Q: The target is a Roadblock/LC7 domain-containing protein from unclassified Oscillospiraceae.

Target sequence: MSIRQFIEENNIAVFVRADLKTCEFEITEGSARLSSRDLLEQLILNGSVEGLKNSIKDQLMPRIWMQGRTKCFVCQPDENCLVALFLDSDLDLKELYLYAKRLDSLLAKVM

Starting nanobody, numbered sequentially: QVQLQESGGGLVQAGGSLRLSCAASGNIDSLRSMGWYRQAPGKEREFVAAINWDGNTLYADSVKGRFTISRDNAKNTVYLQMNSLKPEDTAVYYCASLSTLYWGQGTQVTVSS

Modelled complex:
Amino acid sequence: MSIRQFIEENNIAVFVRADLKTCEFEITEGSARLSSRDLLEQLILNGSVEGLKNSIKDQLMPRIWMQGRTKCFVCQPDENCLVALFLDSDLDLKELYLYAKRLDSLLAKVM
Amino acid sequence: QVQLQESGGGLVQAGGSLRLSCAASGNIDSLRSMGWYRQAPGKEREFVAAINWDGNTLYADSVKGRFTISRDNAKNTVYLQMNSLKPEDTAVYYCASLSTLYWGQGTQVTVSS
């Protein structure tokens, strides 16, 4: 399964790759829409790779951020890469966490 | 170390167009994405547009359909074509890597009504 297929099959609106060695972001926009761009702006567009790395320090993975319907799952598919997945979801907290863990597992196979 | 240099700013009437350029030099092999941010007086800096090496783009909602980001890899230059300019587009425009590790000095864009 390709990254593009992963994005579209899981309705990911924005897929962000953060390279921990170069401290660079790469952004891929999917077909799905976000109800709010505030998380994307705060964490990525007005943030930094170092800031994103610090946000997950000593945290259970994947790390979940929420603002209304908009969610961001921060995953670490390998030691030198973080991936932030931005999507809308109406799942309750328990189901949302299980969903995020499933996406994290799939991402490790695709990356 | 990377150096970014903007050009193309100026004064333009509402409805007009400008094209900004950002030339990158130095150890540019590590640059994977480049973009534009802007800051109006009394406001926080905001994202405008970004382009990856592979050509994928992202735009702020406020500029979609009016601005186009592009790149010329042979010249290590990124462009921002700004059409249908509005007074609210008035700002200092900064070229930057999306990681915000590297910034240009800024170029003033002023849109008069």

A: All structures and outcomes here come from computational prediction, not from measurement.

Q: What does swapping the binder's Leu58 to Ile in CDR2 do?

A: It ranks worse than the starting design, our baseline. Leu58 rests against the target's Ile27, Glu29 and Leu45, and the variant has no reliable pose. Isoleucine is equally hydrophobic but branches nearer the backbone, so shape probably matters here.

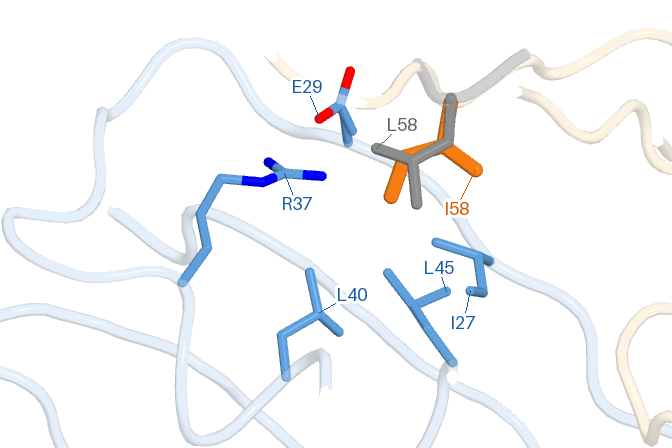
Leu58 to Ile near the target's Ile27, Glu29 and Leu45, with the old side chain gray, the new one orange and target residues blue. The close-ups each come from a single predicted structure, whose polar contacts are dashed; the text goes by what most predictions agree on, which may be fewer bonds.

Q: And Leu101 to Arg, in CDR3?

A: Predicted binding is essentially unchanged, so the baseline stays. Either side chain only grazes the target's Thr22 and Cys23. The binder's Trp53 gains a hydrogen bond to the target's Glu26, without evident benefit.

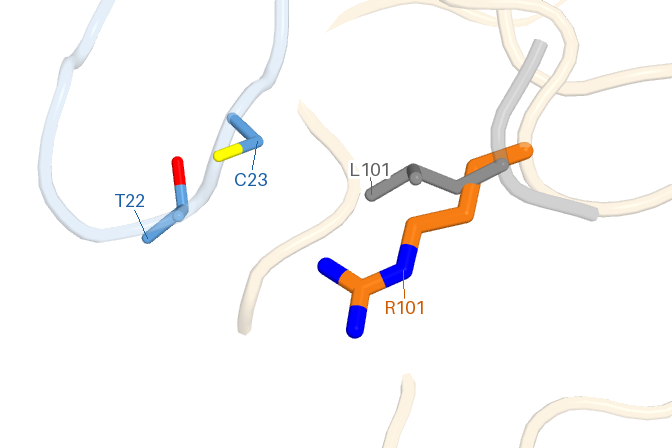
Leu101 to Arg beside the target's Thr22 and Cys23.

Q: How does Tyr59 to Leu in CDR2 fare?

A: The calculation disfavors it. Tyr59 hydrogen-bonds to the target's Arg37 through its backbone, which leucine could also do, yet no dependable pose emerges. The contacts don't explain this.

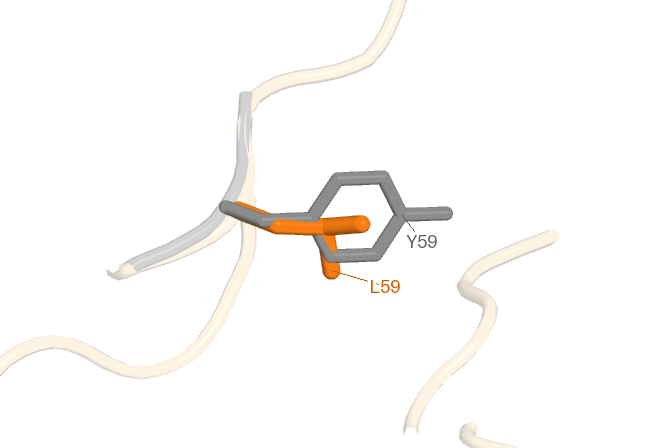
Tyr59 to Leu, overlaid on the baseline pose.

Q: What about Trp53 to Arg, also in CDR2?

A: It scores far above the baseline and replaces it. Trp53 has no consistent target contact, and Arg53 only brushes the target's Glu26, though its positive charge may suit that acidic neighborhood.

More changes nearby. The binder's Ser33 trades its hydrogen bond to the target's Phe25 backbone for a backbone-to-backbone one, and also bonds to the Ile27 backbone. The binder's Asn52 gains a hydrogen bond to the target's Thr28, while its Lys64 loses a salt bridge to Glu29. The gain plausibly reflects closer seating along this target strand.

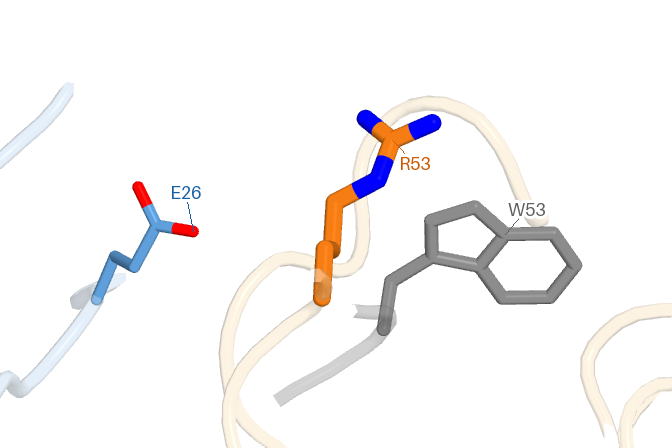
Trp53 to Arg beside the target's Glu26.

Q: With Arg53 in place, what does Arg32 to Tyr in CDR1 do?

A: Predicted affinity is much lower. Arg32 forms a salt bridge with the target's Asp19 and lies against Glu26, albeit near the like-charged Arg17. The tyrosine variant finds no reliable pose, perhaps because it lacks the charge to complement those acids.

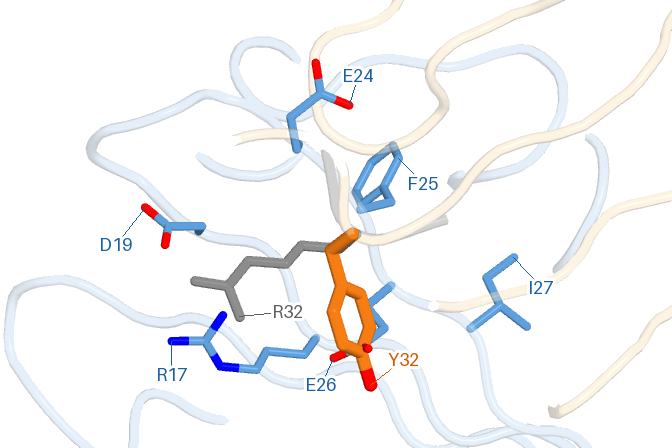
Arg32 to Tyr, overlaid on the baseline pose near the target's Arg17, Asp19 and Glu26.

Q: How about Ser99 to Tyr, in CDR3?

A: That ranks far worse. Ser99 sits against the target's Glu24, hydrogen-bonding to it and to the Cys23 backbone. With tyrosine the pose is uncertain; its hydroxyl, at the end of a bulky ring, probably cannot stand in for serine's.

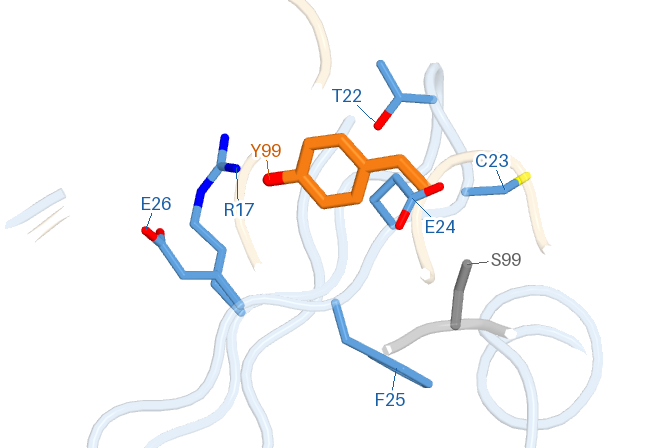
Ser99 to Tyr, overlaid on the baseline pose near the target's Cys23 and Glu24.

Q: And Ser99 to Leu?

A: It also scores far below the baseline, without a dependable pose. Leucine's side chain cannot hydrogen-bond at all. Together, these swaps suggest that the spot beside the target's Glu24 needs something small and polar.

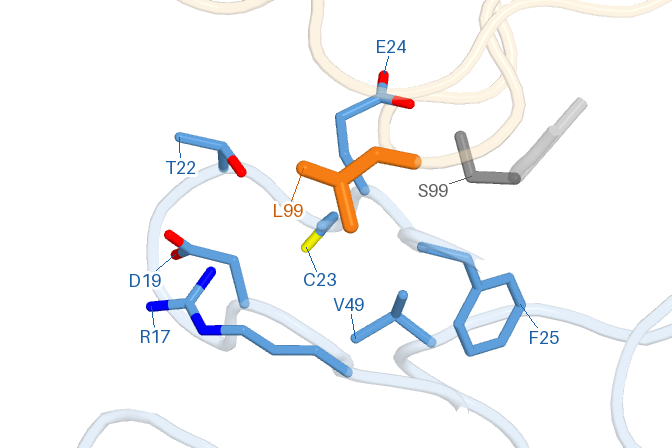
Ser99 to Leu, overlaid on the baseline pose near the target's Cys23 and Glu24.

Q: What happens with Leu31 to Arg, in CDR1?

A: Predicted binding is sharply reduced. Leu31 only skims the target's Glu24, and although arginine might seem a natural partner for it, the complex cannot be placed reliably. The contacts offer no explanation; leucine may support the loop's shape.

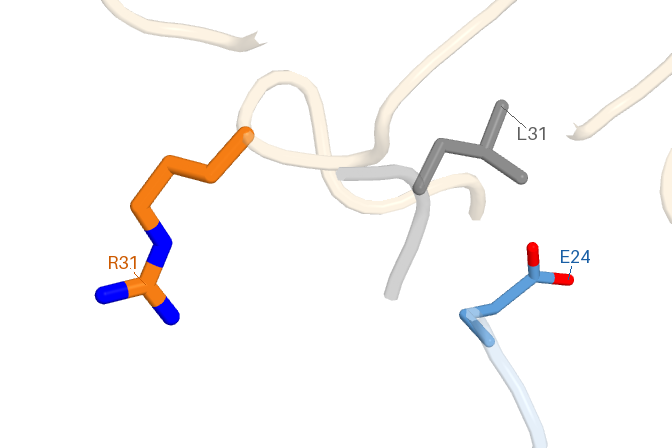
Leu31 to Arg, overlaid on the baseline pose near the target's Glu24.

Q: What does Ser97 to His in CDR3 give?

A: The calculation strongly disfavors it. Ser97 has only marginal contact with the target's Glu24, yet histidine leaves no convincing pose. The larger ring might crowd the loop, though the contacts don't establish that.

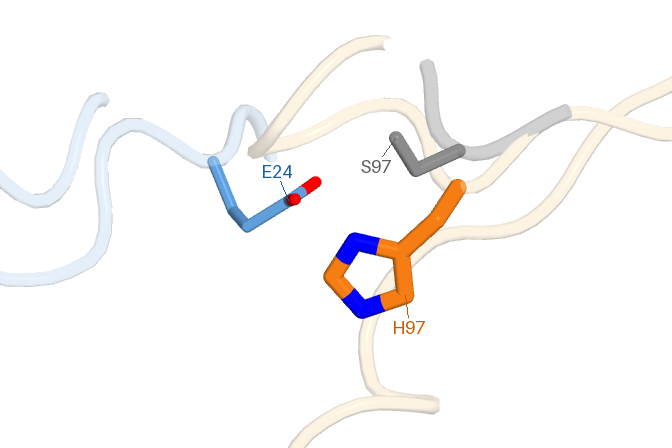
Ser97 to His, overlaid on the baseline pose near the target's Glu24.

Q: Back in CDR2, what about Arg53 to Leu?

A: It ranks far worse, and the pose becomes uncertain. Arg53's contact with the target's Glu26 is slight, but both leucine and tryptophan score well below it. That suggests a preference for a polar or positive side chain here.

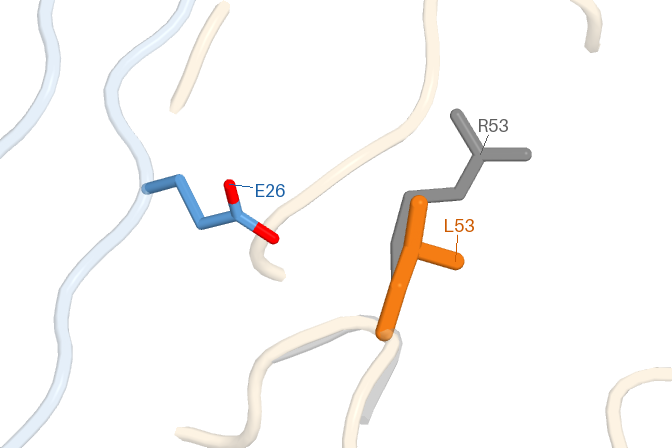
Arg53 to Leu, overlaid on the baseline pose near the target's Glu26.

Q: And Asn56 to Asp, in the same loop?

A: Predicted affinity drops steeply. Asn56 leans on the target's Thr28 and hydrogen-bonds to the Glu29 backbone, whereas the variant has no trustworthy pose. Aspartate is similar in size, so the likely causes are losing the amide's hydrogen-bond donor and adding negative charge beside a glutamate.

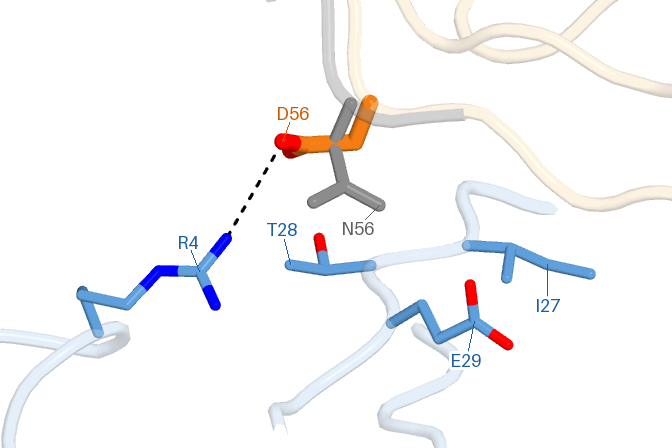
Asn56 to Asp near the target's Thr28 and Glu29.

Q: How does Leu98 to Glu in CDR3 compare?

A: It scores far below the baseline. Leu98 nestles against the target's Phe25, Ile27 and Leu45, a hydrophobic patch. Burying a charge there would be costly, which probably explains why no reliable pose appears.

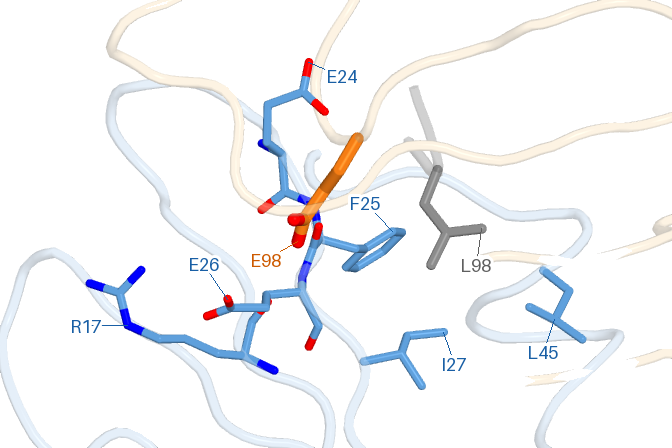
Leu98 to Glu, overlaid on the baseline pose near the target's Phe25, Ile27 and Leu45.

Q: What about Ser33 to Thr, in CDR1?

A: It is heavily disfavored by the calculation. Ser33 pairs backbone to backbone with the target's Phe25 and bonds to the Ile27 backbone; Thr33 manages only a different hydrogen bond to the Phe25 backbone. The binder's Ser30 also loses touch with the target's Thr22, and its Asn52 and Asn56 with Thr28. The extra methyl group seems to nudge the binder away from the strand.

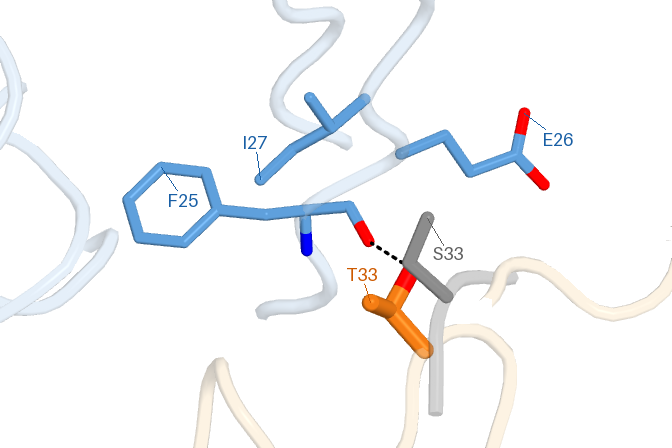
Ser33 to Thr beside the target's Phe25, Glu26 and Ile27.

Q: What does Thr57 to Pro in CDR2 do?

A: Predicted binding is improved, and this becomes the baseline. Both residues merely graze the target's Glu29, so direct contact doesn't explain it. The binder's Arg32 is no longer close to the target's Arg17, which may ease repulsion, and proline may stiffen CDR2 in a useful shape.

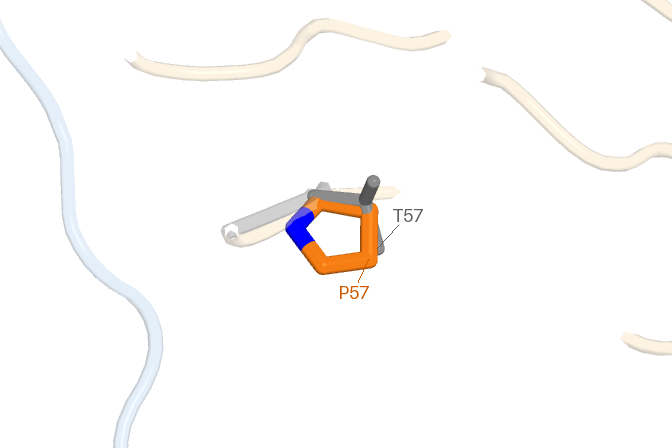
Thr57 to Pro in the binder.

Q: With Arg53 and Pro57 carried forward, how does Ser33 to Val fare?

A: It ranks far worse, with no dependable pose. Valine branches like threonine and lacks a hydroxyl, so it probably disturbs the close approach to the backbone of the target's Phe25 and Ile27.

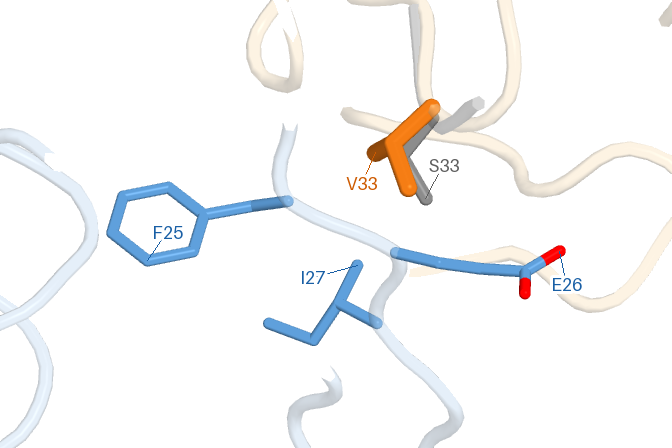
Ser33 to Val, overlaid on the baseline pose near the target's Phe25 and Ile27.

Q: And Ser33 to Thr on this baseline?

A: Again it scores far below, this time without a reliable pose. Keeping a hydroxyl is not enough, which points to branching as the obstacle beside the target's Phe25 and Ile27.

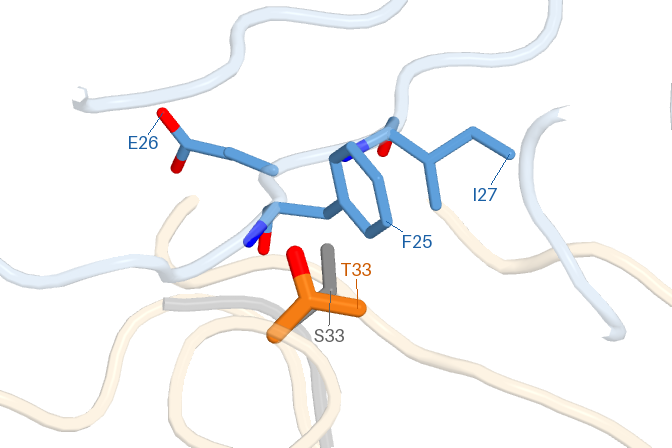
Ser33 to Thr, overlaid on the baseline pose near the target's Phe25 and Ile27.

Q: What about Tyr59 to Phe?

A: Predicted affinity is about the same, so Tyr59 stays. Phe59 keeps the backbone hydrogen bond to the target's Arg37. Since leucine is disfavored here, the aromatic ring seems to matter more than the hydroxyl, perhaps by supporting the binder's own structure.

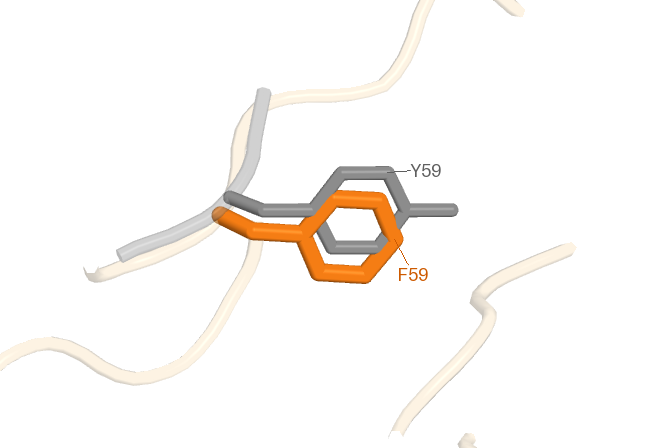
Tyr59 to Phe in the binder.

Q: And Leu58 to Asp?

A: Predicted binding is greatly reduced. Leu58 now lies against the target's Ile27 and Glu29, and the variant's pose is uncertain. Aspartate would likely give up hydrophobic contact with the first and repel the second.

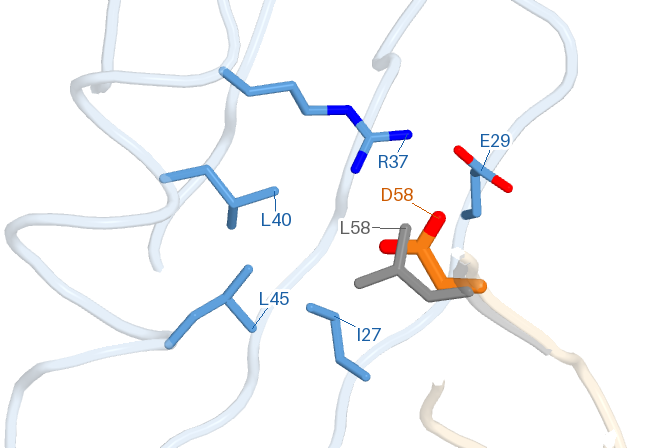
Leu58 to Asp, overlaid on the baseline pose near the target's Ile27 and Glu29.

Q: What does Thr100 to Arg in CDR3 do?

A: The calculation strongly favors it, making it the new baseline. Thr100 only brushes the target's Leu45 and Gly47. Arg100 rests against Asn46 and hydrogen-bonds to the backbone of Leu45, Asn46 and Gly47. This is the end of a helix, where exposed carbonyls typically welcome a positive hydrogen-bond donor. That apparently outweighs the lost bond between the binder's Ser99 and the target's Cys23 backbone.

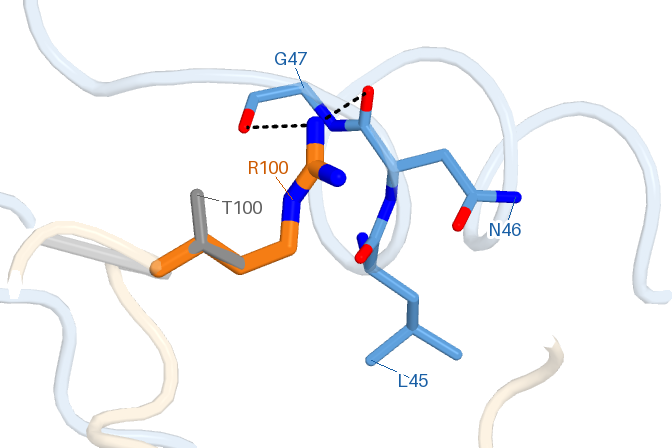
Thr100 to Arg beside the target's Leu45, Asn46 and Gly47.

Q: Which design is best overall?

A: The one combining Trp53 to Arg, Thr57 to Pro and Thr100 to Arg. It ranks far better than the start, and its interface is predicted with confidence.

Final sequence: QVQLQESGGGLVQAGGSLRLSCAASGNIDSLRSMGWYRQAPGKEREFVAAINRDGNPLYADSVKGRFTISRDNAKNTVYLQMNSLKPEDTAVYYCASLSRLYWGQGTQVTVSS

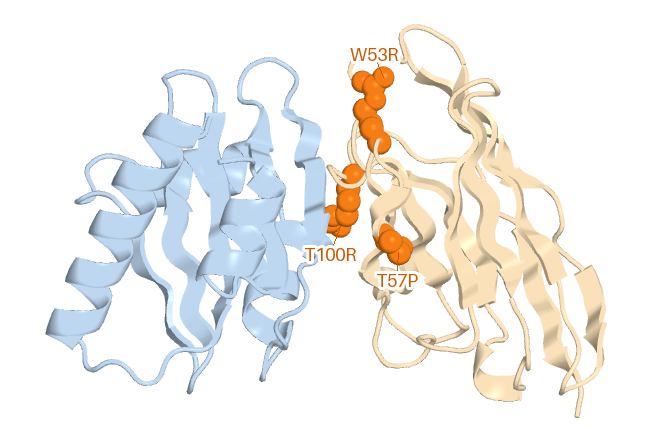
The final complex, with the target pale blue, the binder pale orange and the changed side chains as orange spheres.

Q: What does this target want from a binder?

A: The predictions favor a close fit along the target's strand from Cys23 to Glu29. On the binder, that means small, unbranched Ser33 against the strand's backbone, small, polar Ser99 beside Glu24, and the neutral amides of Asn52 and Asn56 near Thr28. Arginines at binder positions 32 and 53 suit the acidic surface around Glu26.

They also favor hydrophobic cover: the binder's Leu98 on the target's Phe25 and Ile27, Leu58 on Ile27, and framework residues Tyr37 and Phe47 on Leu45. The binder's Arg100 engages the helix end, while proline at 57 and an aromatic ring at 59 probably help indirectly.

The swaps to avoid, by these predictions, are acids at binder positions 56, 58 and 98, branching next to the backbone at 33 and 58, bulk at 97 and 99, and hydrophobic residues at 32 and 53. Positive charge is no general remedy either, since arginine makes little difference at 101 and is strongly disfavored at 31.